Fitting a helical minibinder to a KWG protein from Moraxella

A surface that mixes acidic, basic and hydrophobic side chains poses a difficult chemical problem: a binder must cover the greasy parts without stranding a charge or pressing it against one of the same sign. The target here, the Moraxella protein annotated as KWG Leptospira (possibly just one domain of it), offers such a surface across its strands and loops. All structures and changes in binding described here come from computation, not experiment.

Target sequence: MKKLLKPPVIAPALSSVSALACEKPQVTGYTSVDCLKDGLAKVKQNGKFGFIDNKGKVVIPVQYDNAWVFENGKALVQLNGEEFYIDETGKRLN

Starting binder sequence: MSELERRLREYIPMFAEGGYEGMVALLEEARRDLQRGPLSKSALKEYARRIKDEVFQMEPSPETQVYREAGERLYPTLYDLIQAA

Folding the sequences together gives this model.
Amino acid sequence: MKKLLKPPVIAPALSSVSALACEKPQVTGYTSVDCLKDGLAKVKQNGKFGFIDNKGKVVIPVQYDNAWVFENGKALVQLNGEEFYIDETGKRLN
Amino acid sequence: MSELERRLREYIPMFAEGGYEGMVALLEEARRDLQRGPLSKSALKEYARRIKDEVFQMEPSPETQVYREAGERLYPTLYDLIQAA
Repeated sequence: MKKLLKPPVIAPALSSVSALACEKPQVTGYTSVDCLKDGLAKVKQNGKFGFIDNKGKVVIPVQYDNAWVFENGKALVQLNGEEFYIDETGKRLN
Repeated sequence: MSELERRLREYIPMFAEGGYEGMVALLEEARRDLQRGPLSKSALKEYARRIKDEVFQMEPSPETQVYREAGERLYPTLYDLIQAA
């Protein structure tokens, strides 16, 4: 094991690019707020997930039992045991 | 090479670097099964469930976000395969 007496900015598990790229909406009232990805941040409250924009505006209300990352304009979500894709406006795709 | 194979090759070393031994063992098991042929629908569902459990055990912090996001991309990859199977 190497003693990490080196500068604290070297963190292999957290790349400096990833740390510098993490922007979050300035909001309160959520138990978690993820970094913005493609203009949306996943948020959690009361065990449910939703998405807000970079200004903190609710785009997809907190309602899903699970929500995954947006990729290629869609995100997988779970509601009452059913899994389906939604688009970036919250419209169900399948 | 399938999207699942590509992501397994990409993410296994990353999870190993992050110390996520449970996820590494899980994904290596999936990679070996995939080398023997296409995964059955039931196998895909079981791997998806196990991946979801591993992701949900990660602390929701900036330090874990890259690992959580990798797992969050793997799960829909399996979902797509389940729908096509």

The binder has 85 residues and meets the target mainly through its fourth helix, with further contacts from the first and third. Each trial makes one swap in the binder and compares the result with the reference, meaning the best design so far.

1. E72W replaces the binder's Glu72, on helix 4, which forms a salt bridge with the target's Lys42, rests against its Trp68 and Val69, and hydrogen bonds to that valine's backbone. The variant is expected to be a weaker binder, so the starting design remains the reference. Tryptophan lies against the target's Asp34, Trp68 and Val69 but makes neither polar interaction, and the added hydrophobic surface apparently cannot make up the loss.

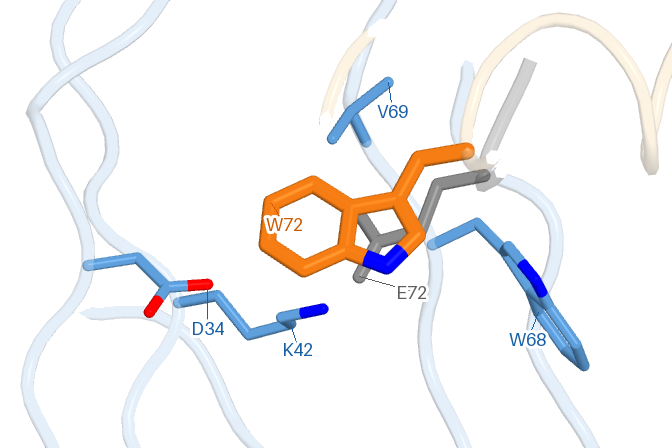
E72W beside the target's Asp34, Lys42, Trp68 and Val69, with the old side chain in gray, the new one in orange and target residues in blue. These views use one predicted model apiece and draw its polar contacts as dashes; some don't hold up in repeat predictions, and the text doesn't count them.

2. P62D changes the binder's Pro62, on helix 4, which only grazes the target's Lys24. Predicted affinity is higher, and this design becomes the reference. Aspartate forms a salt bridge with that lysine, probably turning a marginal contact into a useful one. Elsewhere, the binder's Arg73 settles against the target's Val69, while the binder's Gln65 loses a hydrogen bond to the backbone of the target's Cys35.

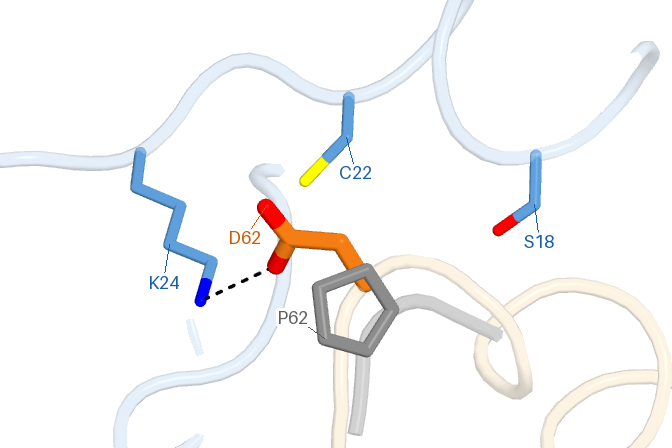
P62D with the target's Ser18, Cys22 and Lys24.

3. Q65E puts a charge on the binder's Gln65, a helix 4 residue lying against the target's Asp34 and Cys35. Predicted affinity is about the same, and the swap is not kept. Glutamate preserves the packing and hydrogen bonds to the Cys35 backbone, but it also brings a negative charge near Asp34. The two effects may cancel.

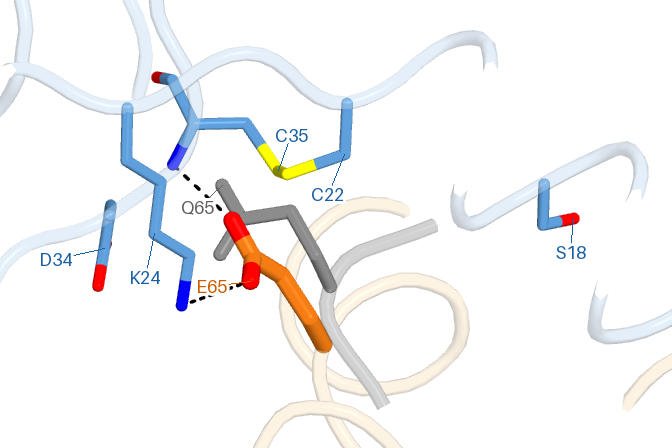
Q65E among the target's Cys22, Lys24, Asp34 and Cys35.

4. E69G removes the side chain of the binder's Glu69, which reaches from helix 4 to pair with the target's Lys37. The swap is expected to hurt and is dropped. Glycine makes no lasting contact, the binder shifts, and its Arg68 loses a salt bridge with the target's Asp34. The missing charge pairs are a likely cause, although glycine's tendency to loosen helices could also contribute.

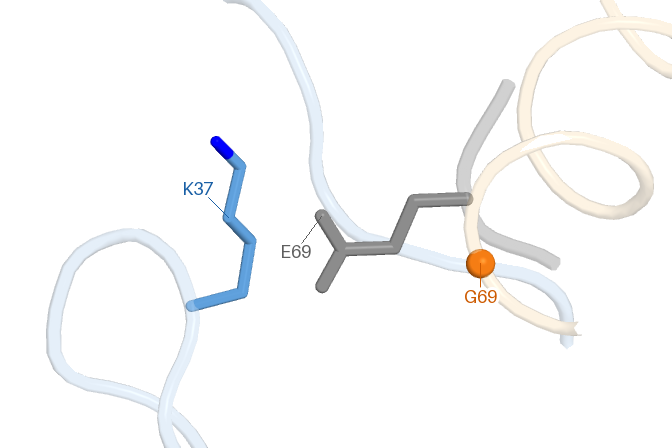
E69G and the target's Lys37.

5. E17D shortens the binder's Glu17, on helix 1, which has no persistent contact with the target. Binding is expected to be essentially unchanged, and the reference stands. Aspartate also stays out of contact, so the interface presumably has little way to sense the difference.

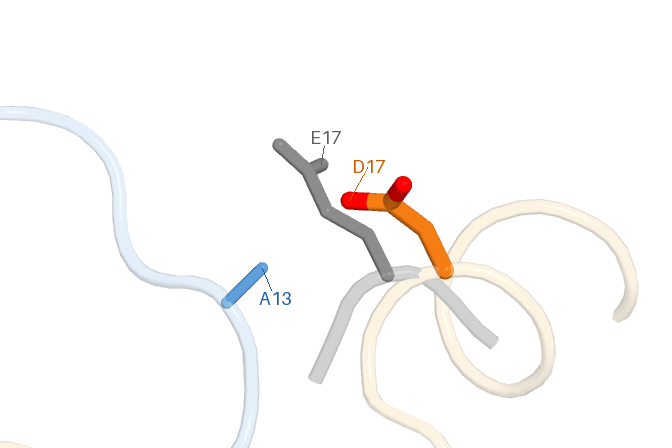
E17D with the target's Ala13.

6. E72D shortens the binder's Glu72, which in the current reference pairs with the target's Lys42, touches its Trp68 and Val69, bonds to the Val69 backbone and sits near the like charge of its Asp34. This variant is expected to be a stronger binder and takes over as the reference. The binder repositions, and aspartate keeps the salt bridge and packing while giving up the backbone bond. It is no longer close to Asp34, suggesting that the shorter acid preserves the attraction with less repulsion.

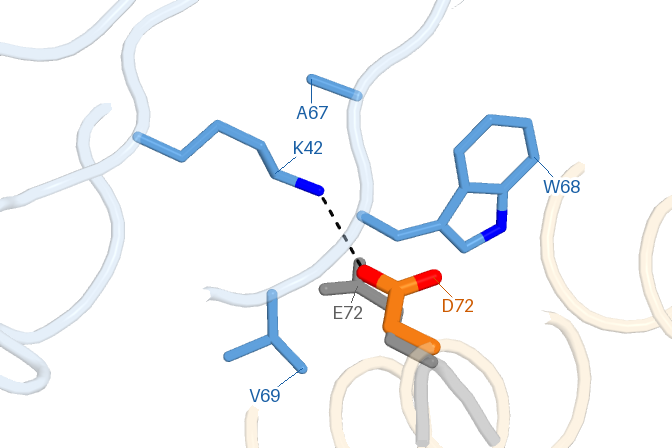
E72D next to the target's Lys42, Ala67, Trp68 and Val69.

7. R7F exchanges the binder's Arg7, on helix 1, which makes a salt bridge with the target's Glu71. Predicted affinity is far lower, and arginine stays. Phenylalanine finds no stable partner, and the binder's Gln65 comes away from the target's Asp34. A neutral ring cannot complement a carboxylate, so the lost salt bridge is the likeliest explanation.

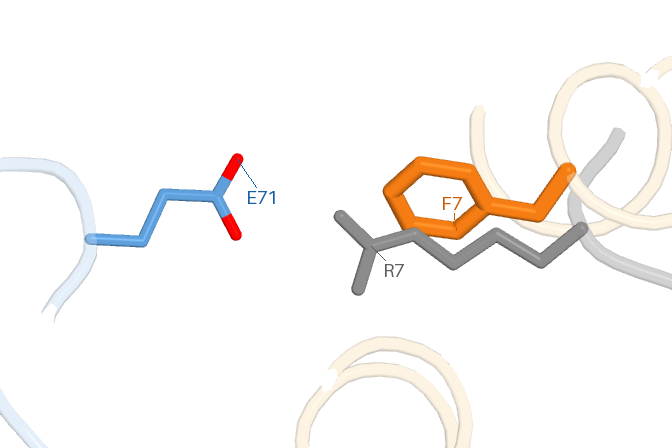
R7F and the target's Glu71.

8. D72F replaces the binder's Asp72, which pairs with the target's Lys42 and lies against its Trp68 and Val69. The swap is expected to hurt badly and is set aside. Phenylalanine retains the packing but not the salt bridge, and the binder's Gln65 and Arg73 lose contacts too. As with tryptophan, an aromatic ring seems a poor substitute for an acid here.

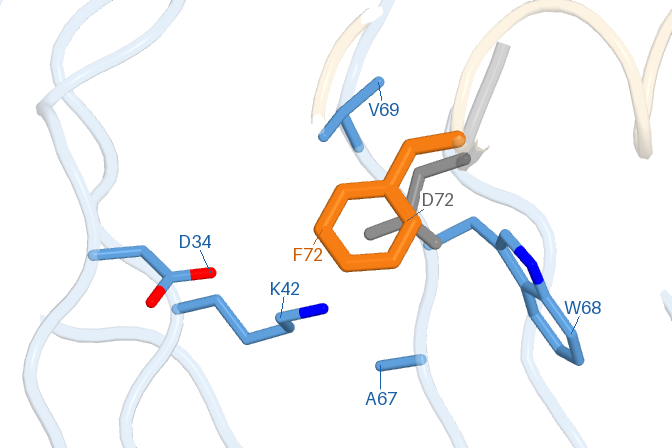
D72F among the target's Asp34, Lys42, Trp68 and Val69.

9. R31Q neutralizes the binder's Arg31, a helix 2 residue that does not engage the target. No real change in affinity is predicted, so the reference holds. Glutamine makes no contact either, and charge this far from the interface appears to matter little.

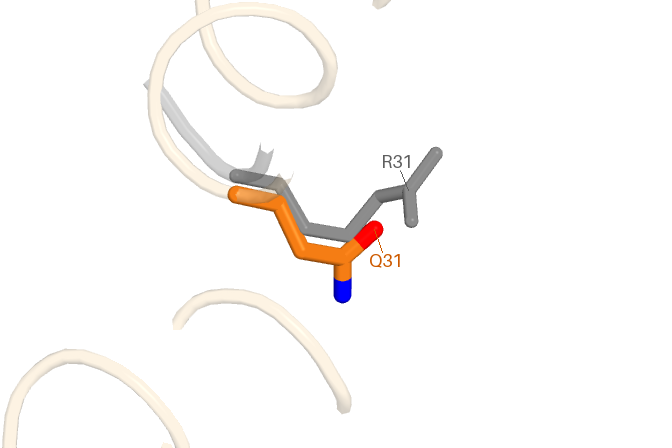
R31Q, with no target residue near enough to be drawn.

10. R73K substitutes one base for another on helix 4, where the binder's Arg73 touches the target's Val69 and forms a salt bridge with its Glu71. Predicted affinity stays about level, and arginine is retained. Lysine keeps the packing on both residues but loses the salt bridge and approaches the target's positive Lys37. The contacts do not explain why this costs so little, though they suggest that salt bridges differ in importance.

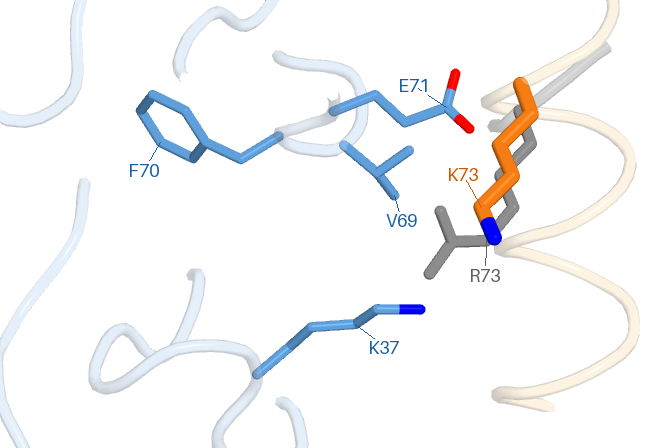
R73K with the target's Lys37, Val69, Phe70 and Glu71.

11. Y79L replaces the binder's Tyr79, on helix 4, which lies across the target's Leu76, Glu83 and Tyr85 and hydrogen bonds to its Asn94 and the Glu83 backbone. The variant is expected to be a much weaker binder and is discarded. Its placement on the target is too uncertain for new contacts to be described. Leucine lacks both the flat ring and the hydroxyl, and either or both may be needed to anchor this end of the helix.

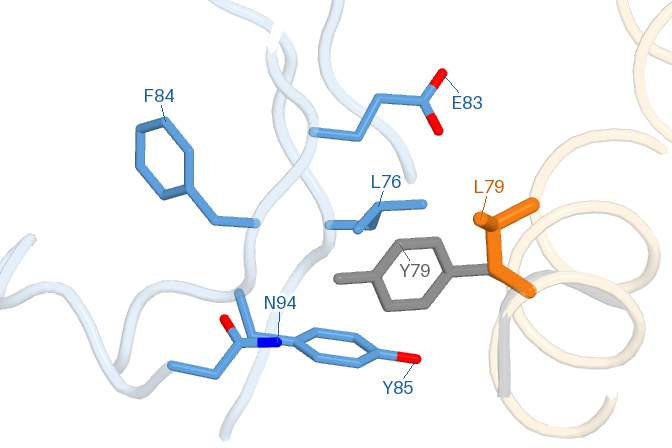
Y79L, laid onto the reference's pose, with the target's Leu76, Glu83, Tyr85 and Asn94.

12. Y75K alters the binder's Tyr75, one helical turn earlier, which nestles against the target's Trp68, Leu76 and Glu83 and hydrogen bonds to that glutamate. Predicted affinity falls sharply, leaving the reference in place. Lysine still touches Trp68 and Leu76 and forms a salt bridge with Glu83, but the binder moves and its Pro76 loses contact with the target's Leu76. A flexible chain probably fills this hydrophobic patch less well than a ring, even with a charge partner available.

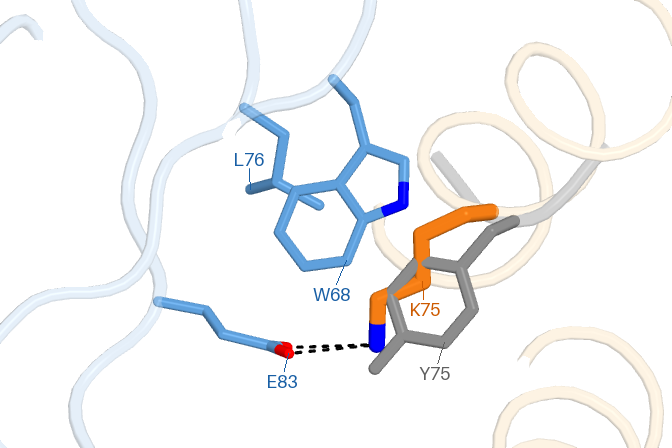
Y75K with the target's Trp68, Leu76 and Glu83, the old binder laid onto the new pose.

13. V66Y enlarges the binder's Val66, which sits on helix 4 without a consistent target contact. The swap is expected to make little difference and is not carried forward. In a shifted pose, tyrosine reaches the target's Ser18 and hydrogen bonds to its backbone. This contact at the edge of the site may simply be too exposed to add much.

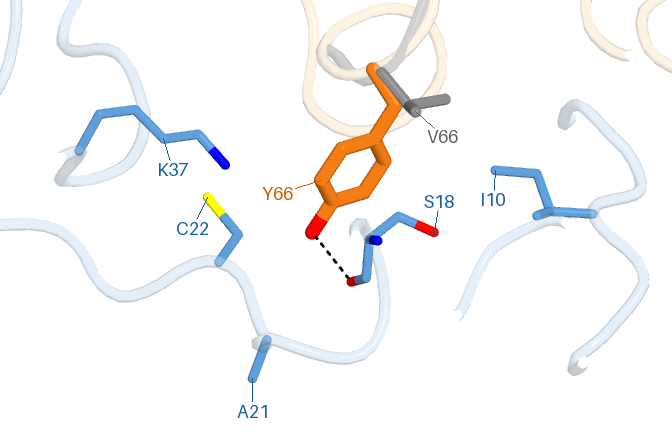
V66Y near the target's Ser18, Ala21 and Cys22, the old binder laid onto the new pose.

14. D72A trims the binder's Asp72, the partner of the target's Lys42 and neighbor of its Trp68 and Val69, to a methyl group. A much weaker binder is expected, so aspartate stays. Alanine keeps the packing but loses the salt bridge, and the binder shifts, bringing its Phe56 against the target's Asn66 and Trp68. Since small and large neutral residues both fare poorly here, the missing carboxylate is a likelier cause than crowding alone.

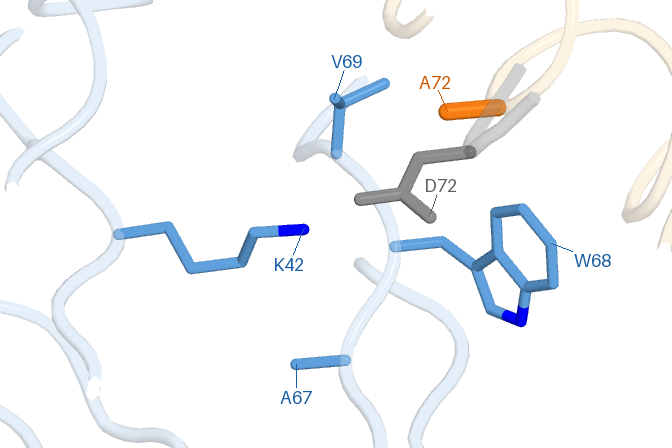
D72A beside the target's Lys42, Ala67, Trp68 and Val69.

15. V66M puts a longer, flexible side chain in place of the binder's Val66, which has no regular partner on the target. Predicted affinity hardly moves, and the reference is unchanged. Methionine finds no partner either. Together with the tyrosine result, this suggests a tolerant position that contributes little.

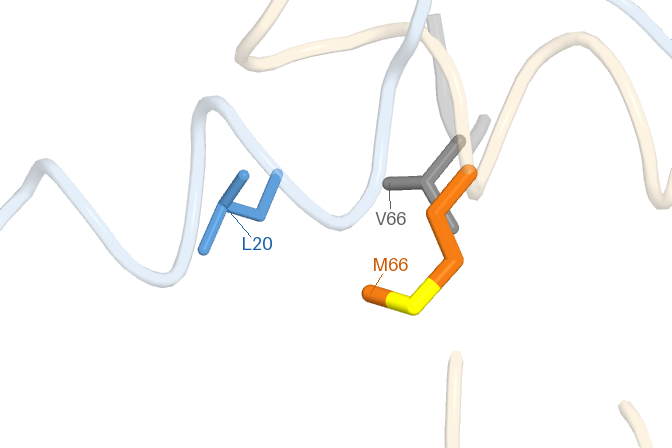
V66M and the target's Leu20.

16. P60E changes the binder's Pro60, in the loop before helix 4, which makes no sustained contact. The swap is expected neither to help nor to hurt, and proline stays. The binder shifts, and glutamate forms a salt bridge with the target's Lys44. Greater loop flexibility might offset that attraction, but the contacts alone do not settle the question.

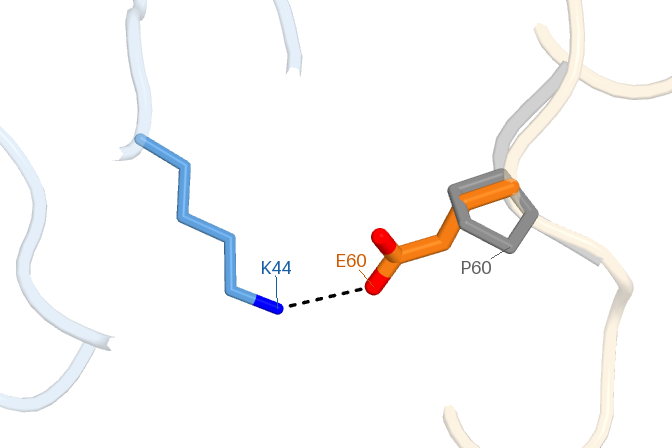
P60E and the target's Lys44, the old binder laid onto the new pose.

17. D80N removes the charge from the binder's Asp80, on helix 4, which touches and hydrogen bonds to the target's Tyr85. Affinity is predicted to be similar, so the swap is not adopted. Asparagine preserves both interactions despite a change in pose, implying that hydrogen bonding here does not require a charge.

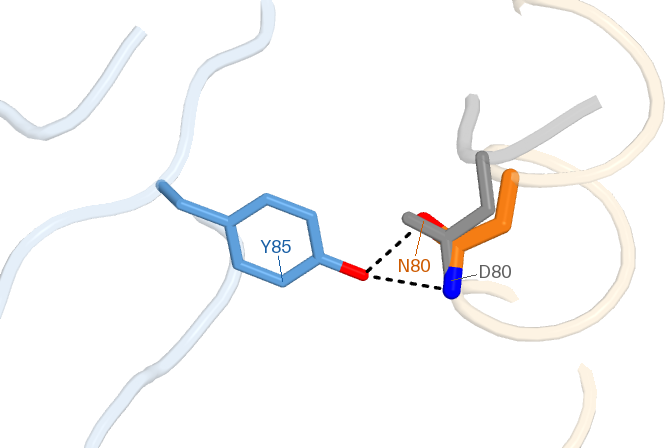
D80N and the target's Tyr85.

18. Y75Q places an amide at the binder's Tyr75, whose ring contacts the target's Trp68, Leu76 and Glu83 and whose hydroxyl bonds to that glutamate. This is expected to hurt greatly, and tyrosine remains. Glutamine touches only Trp68, while the binder shifts and its Pro76 trades the target's Trp68 and Leu76 for Tyr85. As with lysine, losing the ring's broad coverage is the probable cause.

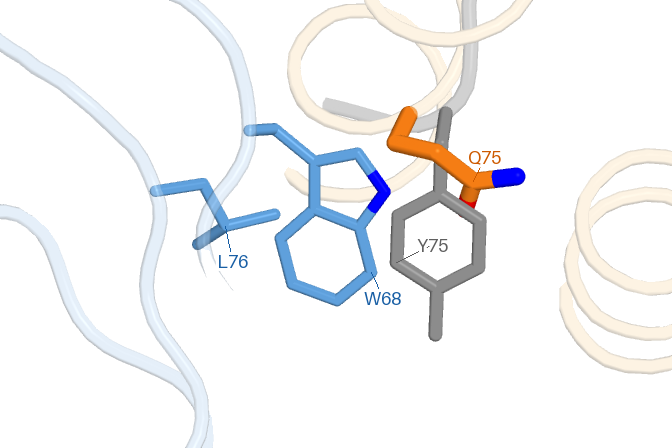
Y75Q with the target's Trp68 and Leu76, the old binder laid onto the new pose.

19. P76A replaces the binder's Pro76, which sits within helix 4 against the target's Trp68 and Leu76. The swap is expected to help, and the variant becomes the reference. Alanine only brushes the target's Leu76 and Tyr85, so local packing does not explain the gain. Further along the helix, the binder's Asp62 now rests on the target's Cys22 and Cys35. The target's Lys42, however, loses its salt bridge with the binder's Asp72 and lies near the binder's positive Arg68. Proline lacks a backbone NH and distorts helices, so alanine may let the whole helix sit better.

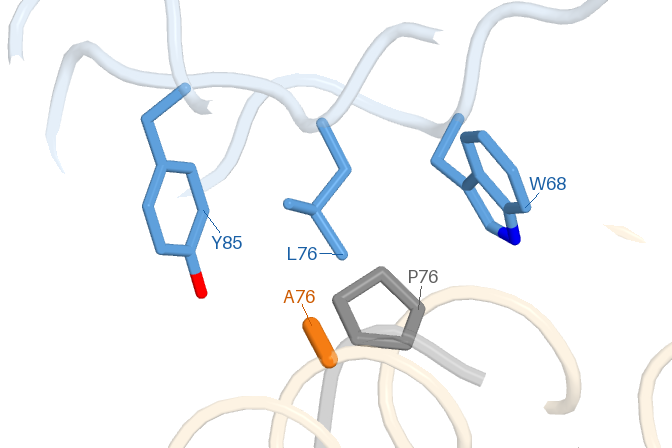
P76A with the target's Trp68, Leu76 and Tyr85.

The best design overall carries P62D, E72D and P76A. It is expected to be a much stronger binder than the starting design, and its interface is modelled with confidence.

Final binder sequence: MSELERRLREYIPMFAEGGYEGMVALLEEARRDLQRGPLSKSALKEYARRIKDEVFQMEPSDETQVYREAGDRLYATLYDLIQAA

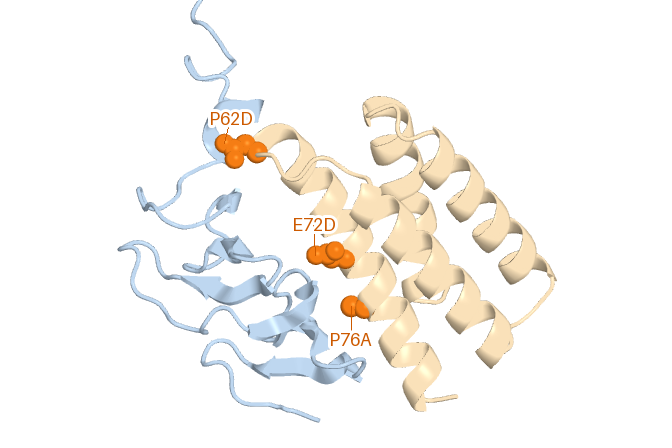
The whole final complex, with the target in pale blue, the binder in pale orange and side chains that differ from the start as orange spheres.

For this target, the predictions favor a helix with tyrosines at binder positions 75 and 79, covering the target's Trp68, Leu76, Glu83 and Tyr85 and supplying hydrogen bonds. Between them, alanine is preferred to proline at 76, and nearby position 80 accepts either aspartate or asparagine.

They also favor well-placed charges: the binder's Arg7 facing the target's Glu71, its Asp62 facing the target's Lys24, and a short acid at binder position 72. In the final model, that acid hydrogen bonds to the backbone of the target's Val69 instead of pairing with Lys42, so its value may extend beyond one salt bridge. The binder's Glu69 is likewise preferred to glycine, although it ends up against the target's Val69 instead of paired with Lys37.

The swaps to avoid, by these predictions, are neutral hydrophobic residues at binder position 72, phenylalanine at 7, glycine at 69 and nonaromatic replacements for either tyrosine. New contacts at binder positions 60 and 66 bring no clear predicted benefit.